# Minibinder design against glutathione-specific gamma-glutamylcyclotransferase

The target is glutathione-specific gamma-glutamylcyclotransferase from Alphaproteobacteria.

Target sequence: MNVVRYSGSRTTSDIQDNQTWIFGYGSLIWNPDFKYVEQRIARIFGYHRALCIYSHHYRGTPDKPGLVFGLDKGGSCNGIAFRIRKDEKAEIFAKLHEREMPTKVYTPTWLSVCTGSARVRAYGFVADRQHEQYVTGLSEDEIIFLIRQGKGSAGTCVEYVRKTLDQLAAFGIKEKRLRSFLKKSLFV

Starting binder: SKKMTFEELVPIMEKYIKNGDFPEFLAFLNAASQESESDDSDETAAAAGIDDDQLILLIELAVKLRQ

The predicted pose of the binder on its target:
């Protein structure tokens, strides 16, 4: 069993725990593929959005990998919190597990997220820094190359990054550095 | 209030999975999860409470066992 319980969230009195939320920071932003009853712009602290996971199937191949997003330790992240119906929790979590965990590159984690003036508990996928597909320390040129190179069963890495950034921008979330990587990956 | 232990839940899961009843198992988990969020879980209906950590762990196990 590789589910890890995090003990870093000690301020339980600030968390609304009668609702069920999912935190999206990558492809969930433009393709949640589950029903939700509410979505809100949300911010977490202690993790940032990074292209820190090699993609060997969906957005690349083992020989020509791409990159996909993960929540990596440090900083903060603006994303989307999705509220789901309580009577659909098990079905939605099962779908998310099958979608996000085929090679177990993430640790499912309950995150404390800020939504406006409120704090809620949201389910999210944190990068497993011990996994062989976890990558850090890439130069900008290496990131750009991997974005340009990646093409897998779900399409190109360029498409994946563009759709994520376009939808984030529609929510008013700016990712200037990632947008620069995307632009450079489109030019030879 | 009375909550199910992991030792009680795993055999239930295995029975559902062996019978090919994965959607029915998910329905069981949804019902159990909702009851654990109430202080009055001593109703005459099934008071099988589970928390979100148990829910997620059982889903991970069940997905693996279907393979």
């Amino acid at each position: 069993m590789n589910v890890v319980r995090y003990s870093g969230s000690r301020t339980t009195s600030d968390i609304q725990d009668n609702q069920t939320w999912i935190f999206g920071y990558g492809s969930l932003i433009w393709n949640p593929d589950f029903k939700y009853v509410e979505q809100r712009i949300a911010r977490i602290f202690g993790y940032h959005r990074a292209l820190c996971i090699y993609s060997h199937h969906y957005r690349g191949t083992p020989d020509k990998p791409g990159l996909v997003f993960g929540l990596d330790k440090g900083g903060s992240c603006n994303g989307i919190a999705f509220r789901i119906r309580k009577d659909e929790k098990a079905e939605i979590f099962a779908k998310l597990h099958e979608r996000e965990m085929p090679t177990k590159v993430y640790t499912p984690t309950w995150l404390s997220v800020c939504t406006g003036s409120a704090r809620v508990r949201a389910y999210g996928f944190v990068a497993d820094r011990q996994h062989e597909q976890y990558v850090t320390g890439l130069s900008e040129d290496e990131i750009i190359f991997l974005i340009r190179q990646g093409k897998g069963s779900a399409g190109t890495c360029v498409e994946y990054v563009r759709k994520t950034l376009d939808q984030l921008a529609a929510f008013g979330i700016k990712e200037k550095r990632l947008r620069s990587f995307l632009k450079k990956s489109l030019f030879v | 209030s009375k909550k199910m232990t992991f030792e009680e839940l795993v055999p239930i899961m295995e029975k559902y999975i062996k019978n090919g009843d994965f959607p029915e198992f998910l329905a069981f988990l949804n019902a159990a999860s909702q009851e654990s969020e109430s202080d009055d879980s001593d109703e005459t209906a099934a008071a099988a409470g589970i928390d979100d950590d148990q829910l997620i762990l059982l889903i991970e196990l069940a997905v693996k066992l279907r393979q």

Every structure and binding outcome described here is computed rather than measured.

## Trial 1: A45S and L57A

With A45S and L57A, the binder may well bind the target much as before. Binder position 45, in helix 3, makes no lasting contact as either alanine or serine. Shortening Leu57 in helix 4 removes its contact with target Met1, which appears dispensable. The starting design is kept.

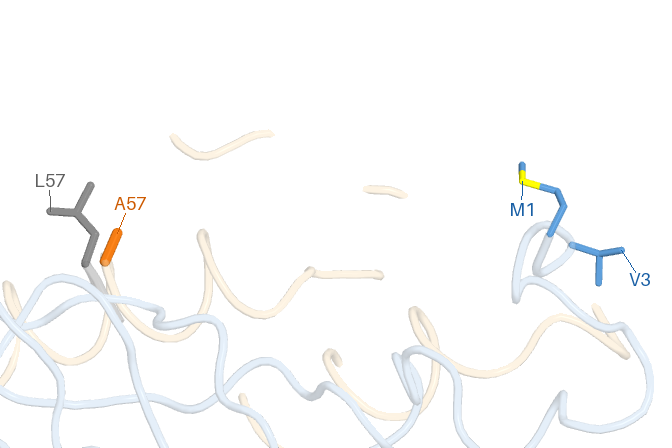
L57A with target Met1 and Val3, showing the old side chain in gray, the new one in orange and target residues in blue. Throughout, dashed lines are the polar contacts of just the one model drawn; the description keeps to bonds found in a majority of the models.

## Trial 2: F22I and D53N

When introduced into this binder, F22I and D53N have little predicted effect on binding. In helix 2, isoleucine loses the contact Phe22 makes with target Ala94, while in helix 4, asparagine gives up Asp53's faint touch on target Trp110. The binder shifts and its Val63 reaches Ala94, perhaps compensating. Neither edit is retained.

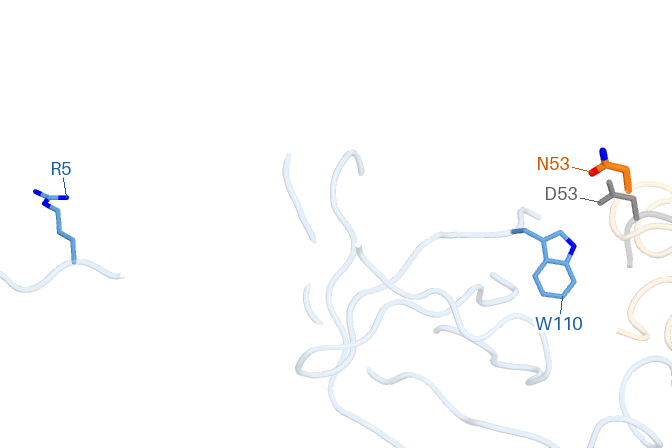
D53N with target Arg5 and Trp110.

## Trial 3: I59M

After I59M, the predicted affinity for the target is far lower. Binder Ile59, in helix 4, rests against Ala90, Phe93 and Ala94, a nonpolar patch on a target helix. With methionine, the binder cannot be placed reliably. Both side chains are hydrophobic, so the patch may need the compact, branched shape of isoleucine. Ile59 stays.

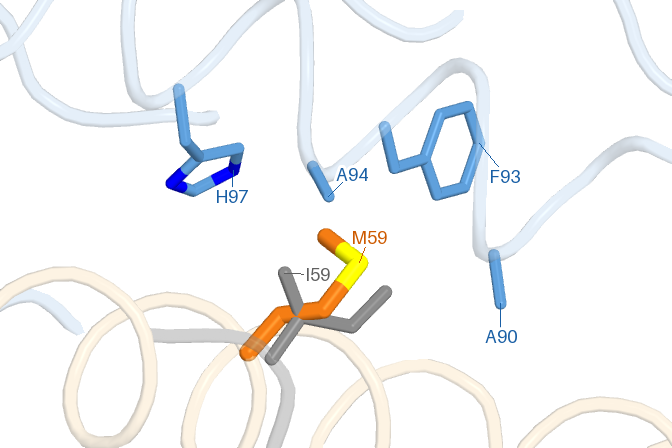
I59M with target Ala90, Phe93, Ala94 and His97.

## Trial 4: N30W and E37S

Relative to the best design so far, N30W and E37S make this a much poorer binder in the prediction. Asn30, in binder helix 2, hydrogen-bonds to the target backbone at Asp87, Lys89 and Ala90. The binder's loop residue Glu37 forms salt bridges with target Lys86 and Lys89.

The variant has no dependable bound position. Tryptophan may be too bulky for the backbone site, and serine removes a charge, but this trial cannot separate the effects. Both edits are dropped.

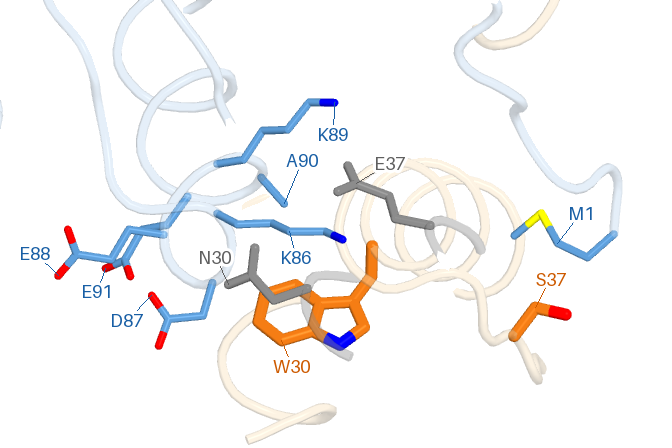
N30W and E37S with target Met1 and the stretch from Lys86 to Glu91.

## Trial 5: E37L

For E37L, the predicted result is no real change from the best design so far. Leucine abandons the salt bridges to target Lys86 and Lys89, and binder Ser33 loses its hydrogen bond to Lys89. Exposed ion pairs often add little because water competes for them. The edit is set aside, but it points toward tryptophan as the likelier problem in trial 4.

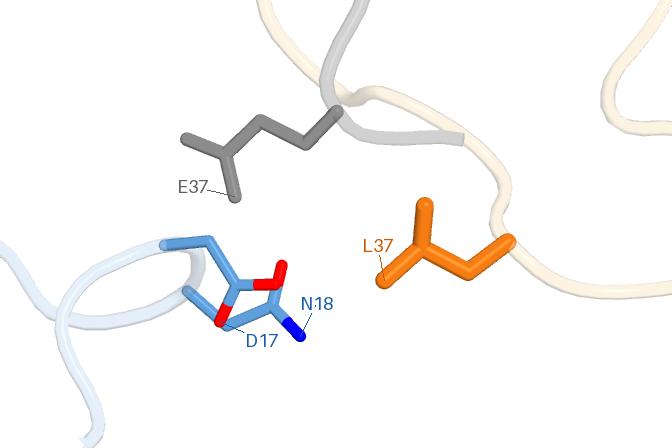
E37L with target Asp17 and Asn18, the old binder overlaid on the new pose.

## Trial 6: Q34R

With Q34R, the binder is expected to hold the target about as well as before. Gln34, in a binder loop, leans on target Lys86, whereas arginine finds no stable partner. Elsewhere, binder Val63 gains target Ala94 and binder Ile56 loses target Trp110. The loop contact seems to matter little, and the starting design stands.

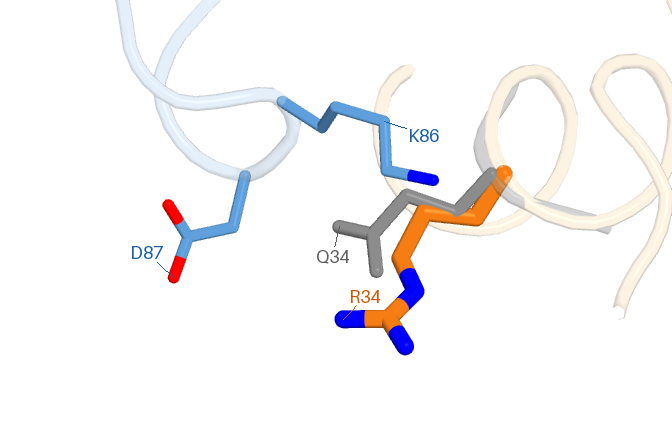
Q34R with target Lys86 and Asp87.

## Trial 7: I59N and L61A

When introduced together, I59N and L61A severely impair predicted binding. Asparagine puts a polar amide where binder Ile59 covers target Ala90, Phe93 and Ala94, and alanine trims the helix 4 leucine that meets target Met1. No convincing complex emerges. Trial 3 makes position 59 the stronger suspect, although L61A may contribute. Both are discarded.

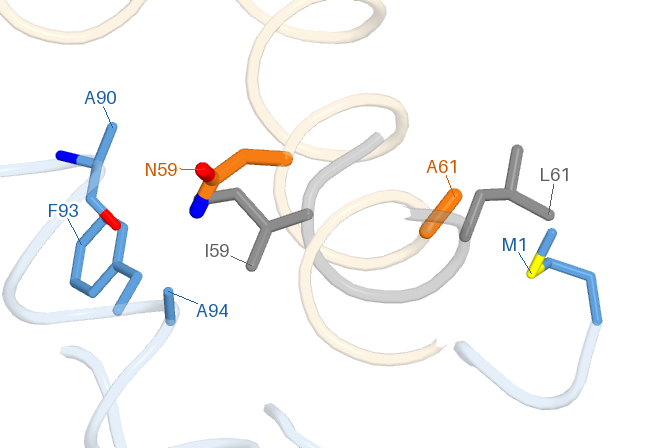
I59N and L61A with target Met1, Ala90, Phe93 and Ala94, the variant overlaid on the earlier design's pose.

## Trial 8: I56V

After I56V, the predicted affinity is far higher. Valine in helix 4 keeps isoleucine's contacts with target Phe93, Trp110 and Tyr123, while binder Asp52 loses its salt bridge to target Arg121.

These contacts do not explain the gain. Valine is branched like isoleucine but one carbon smaller, which may let the helix sit more comfortably against the aromatic cluster. I56V is carried forward into the best design so far.

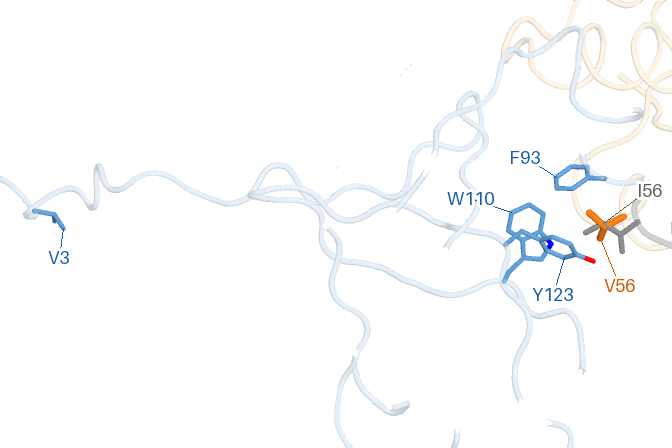
I56V with target Val3, Phe93, Trp110 and Tyr123.

## Trial 9: D52L and L55H

Relative to the best design so far, D52L and L55H are predicted to make a much poorer binder. In helix 4, Asp52 now hydrogen-bonds to target Thr20, pairs with Lys89 and lies against Trp110. Binder Leu55 covers target Lys89, Ala90 and Phe93.

The variant cannot be positioned with confidence. One edit strips charge from a polar site and the other brings polarity to a largely nonpolar one, so either could be responsible. Neither is kept.

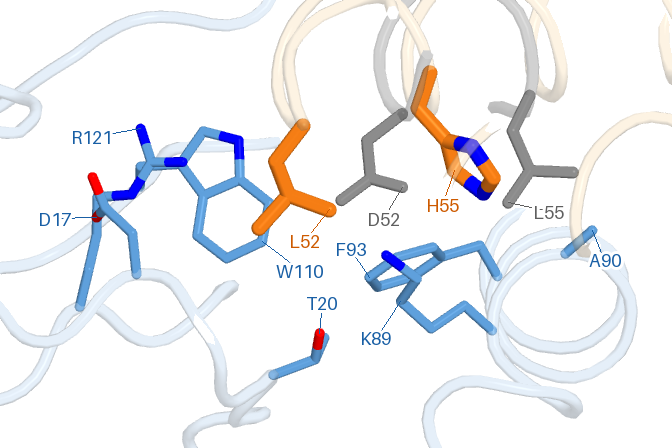
D52L and L55H with target residues including Thr20, Lys89, Ala90, Phe93 and Trp110.

## Trial 10: N30L and I59L

For N30L with I59L, the computed result is a large regression. Binder Asn30 now adds a hydrogen bond with target Glu91 to its backbone bonds, and a leucine side chain can make none of these. Binder Ile59, which now also reaches target His97, becomes a differently branched isomer. The model finds no trustworthy arrangement, and the pair is rejected without showing which edit matters more.

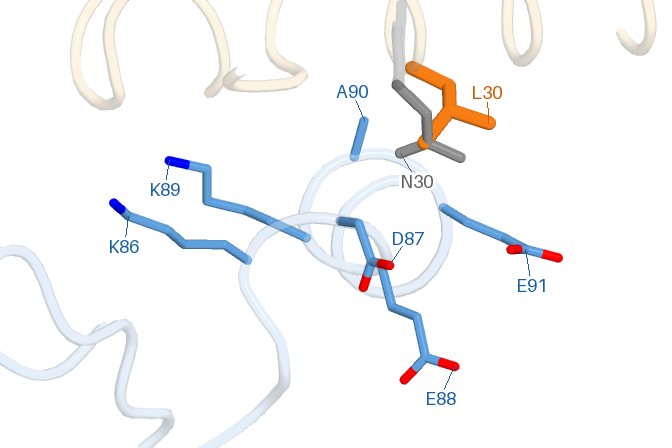
N30L with the target stretch from Lys86 to Glu91.

## Trial 11: E60S and R66K

With E60S and R66K, the binder may well bind the target more avidly. Both lie in helix 4. Glu60 rests against target His97, which serine only grazes, and lysine preserves Arg66's salt bridge to target Glu98. Binder Gln34 also loses contact with target Asp87.

A smaller residue at 60 might relieve crowding, but the contacts offer no clear explanation and neither edit is tested alone. Both join I56V in the best design so far.

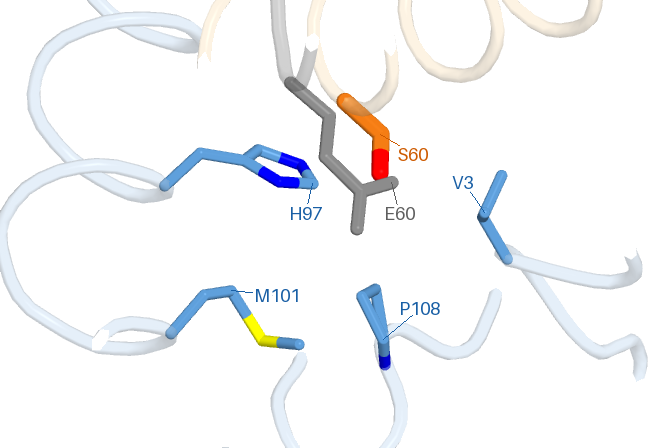
E60S with target Val3, His97, Met101 and Pro108.

## Trial 12: K64E

When introduced into this binder, K64E greatly impairs predicted binding. Lys64, in helix 4, has no consistent target partner, whereas glutamate forms a salt bridge with target Lys104. Binder Ser60 also gains a hydrogen bond to target His97.

However, binder Leu55 loses target Ala90, Ile59 loses target His97, and Asp52 trades target Thr20 for Arg121. The new ion pair may draw the helix away from a better fit, so attractive charges alone are a poor guide. Lys64 stays.

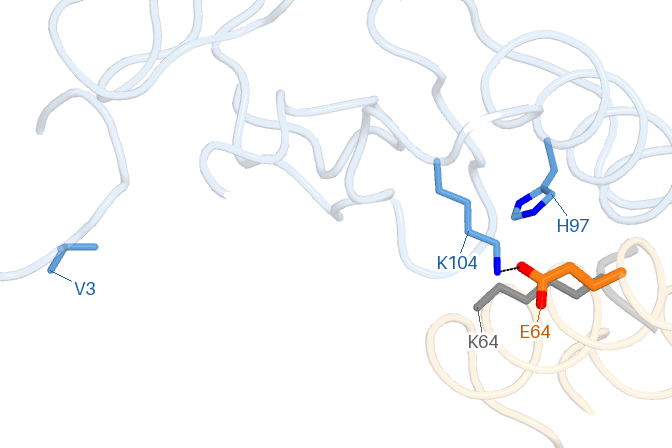
K64E with target Val3, His97 and Lys104.

## Trial 13: N30Q and L55F

After N30Q and L55F, the predicted affinity is lower. Glutamine still bonds to the target backbone, but uses Lys86 in place of Asp87 and loses the bond to Glu91. Phenylalanine keeps leucine's target partners, Lys89, Ala90 and Phe93.

Binder Asp52 and Asp53 lose hydrogen bonds to target Thr20 and Trp110 respectively, and binder Leu26 leaves target Glu91. The larger side chains may together disturb the fit. The pair is not adopted.

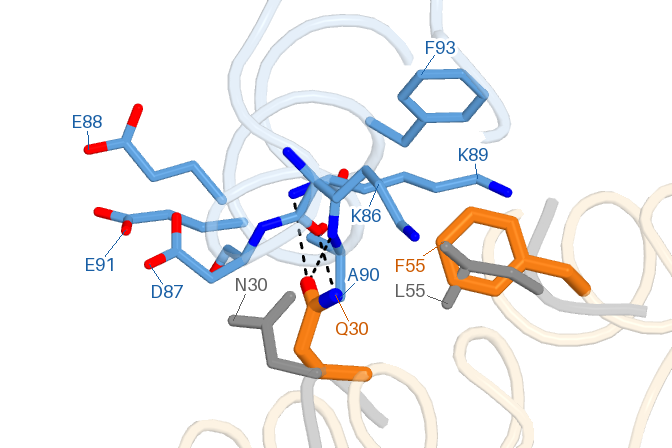
N30Q and L55F with target Lys86 through Glu91 and Phe93.

## Trial 14: E35R and I50P

Relative to the best design so far, E35R and I50P give an equivalent binder in the prediction. Both sit in binder loops and make no persistent target contact before or after, which probably explains why a charge reversal and a proline are tolerated. Small contact changes elsewhere bring no net benefit, and neither edit is kept.

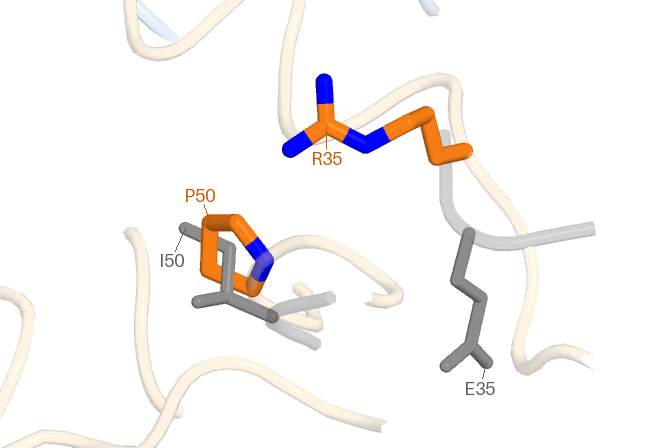
E35R and I50P, with no target residue near enough to be drawn.

## Trial 15: N30Q

For N30Q alone, the predicted result is essentially no change. Glutamine again bonds to the target backbone at Lys86, Lys89 and Ala90, while binder Leu26 loses target Ala90 and Glu91. Keeping an amide appears to preserve the backbone attachment despite the extra length. Asn30 is retained.

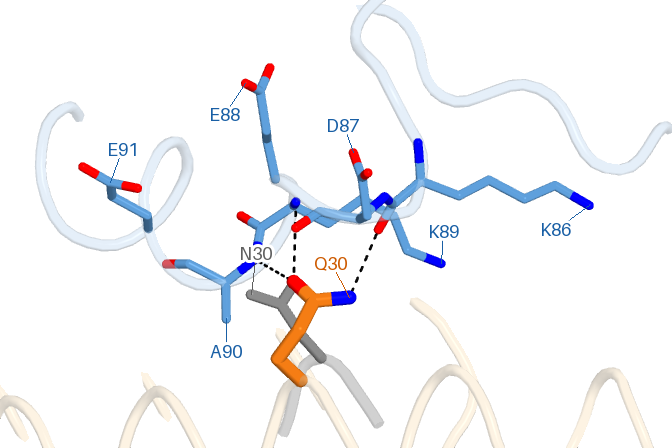
N30Q with target Lys86 through Glu91.

## Trial 16: F22L and L55Q

With F22L and L55Q, the binder may well bind far less avidly. Leucine at 22 leaves target Ala94 and only brushes Glu98. Glutamine at 55 hydrogen-bonds to target Lys89 but no longer covers Ala90 or Phe93. Binder Asp52 loses target Thr20 and Trp110, and binder Asn30 loses the Lys89 backbone.

Because trial 2 tolerates losing Phe22, reduced nonpolar cover at 55 is the more plausible cause, though it is not isolated. Both edits are dropped.

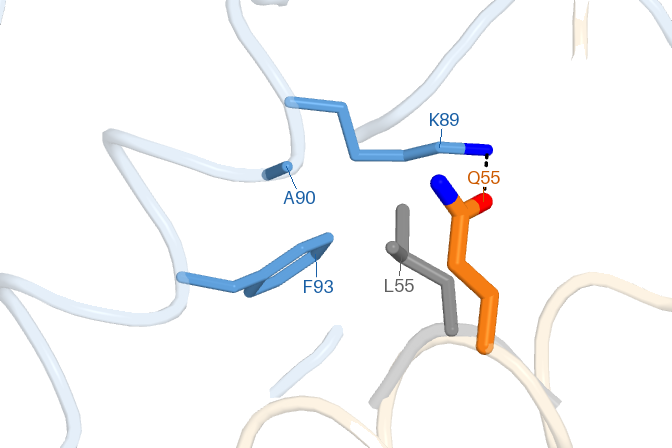
L55Q with target Lys89, Ala90 and Phe93.

## Trial 17: L55F

When introduced alone, L55F has little effect on predicted binding. The ring covers target Lys89, Ala90 and Phe93 as leucine does. Binder Asp52 swaps target Thr20 for Arg121, and binder Asp53 loses target Trp110 and Arg121. Since N30Q is also neutral alone, the setback in trial 13 seems to need both enlargements. Leu55 stays.

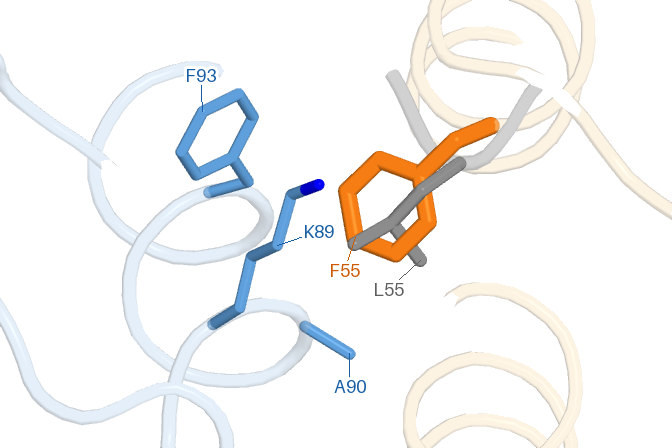
L55F with target Lys89, Ala90 and Phe93.

## Trial 18: I59L

After I59L, the predicted affinity is far lower. Leucine keeps target Ala90 and Phe93 but loses Ala94 and His97, and binder Lys64 comes close to the like-charged target Lys104. Leucine and isoleucine are the same size, so branching position probably governs the fit. This edit could by itself account for trial 10, leaving the effect of N30L unknown. Ile59 is retained.

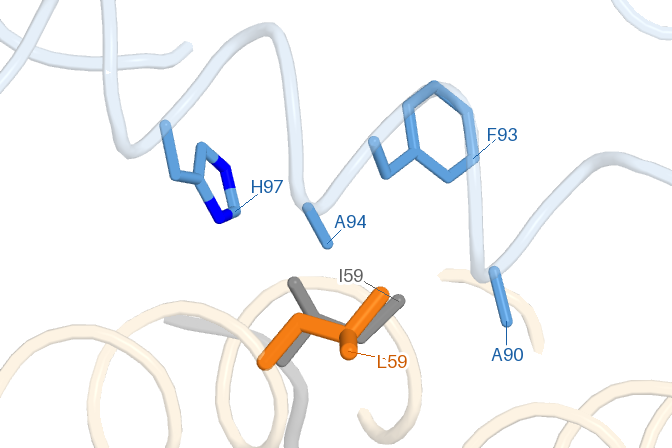
I59L with target Ala90, Phe93, Ala94 and His97.

## The final design and what the target wants

The best design overall carries I56V, E60S and R66K. It is predicted to bind far better than the start, with a confidently modelled interface.

Final binder: SKKMTFEELVPIMEKYIKNGDFPEFLAFLNAASQESESDDSDETAAAAGIDDDQLVLLISLAVKLKQ

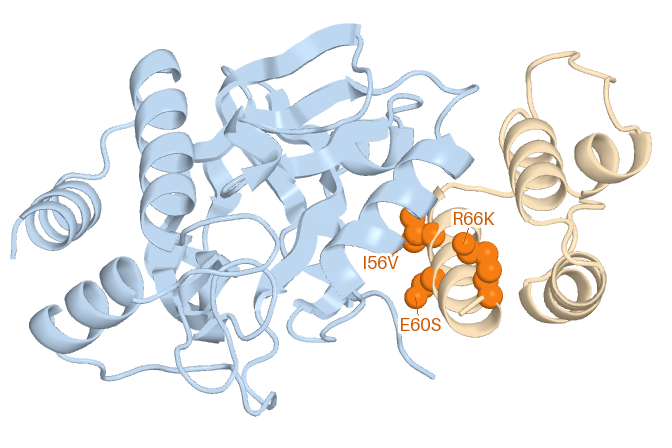
The final complex, with the target in pale blue, the binder in pale orange and side chains that differ from the start as orange spheres.

The predictions favor closely fitted nonpolar side chains on binder helix 4. Position 59 wants isoleucine against target Ala90, Phe93, Ala94 and His97, where even methionine and leucine fare badly. Position 56 prefers valine to isoleucine against target Phe93, Trp110 and Tyr123. Position 55 accepts leucine or phenylalanine, while its polar replacements appear only in much poorer pairs. Binder Phe22, Leu26 and Val63 extend the cover along the target helix.

Around this core, the models favor an amide at binder position 30 for the target backbone near Lys89 and Ala90. The final design also uses Asp52 against target Thr20 and Lys89, and Asp53 against target Tyr6, Trp110 and Arg121, though neither is tested alone. Ser60 and Lys66 are favored as a pair, with the lysine meeting target Glu98.

The predictions argue against reshaping Ile59, enlarging positions 30 and 55 together, or placing glutamate at 64 to reach target Lys104. The edits at binder loop positions 34, 35, 37 and 50 offer no predicted gain. On this target, the shape of the nonpolar core appears to matter more than salt bridges at its edge.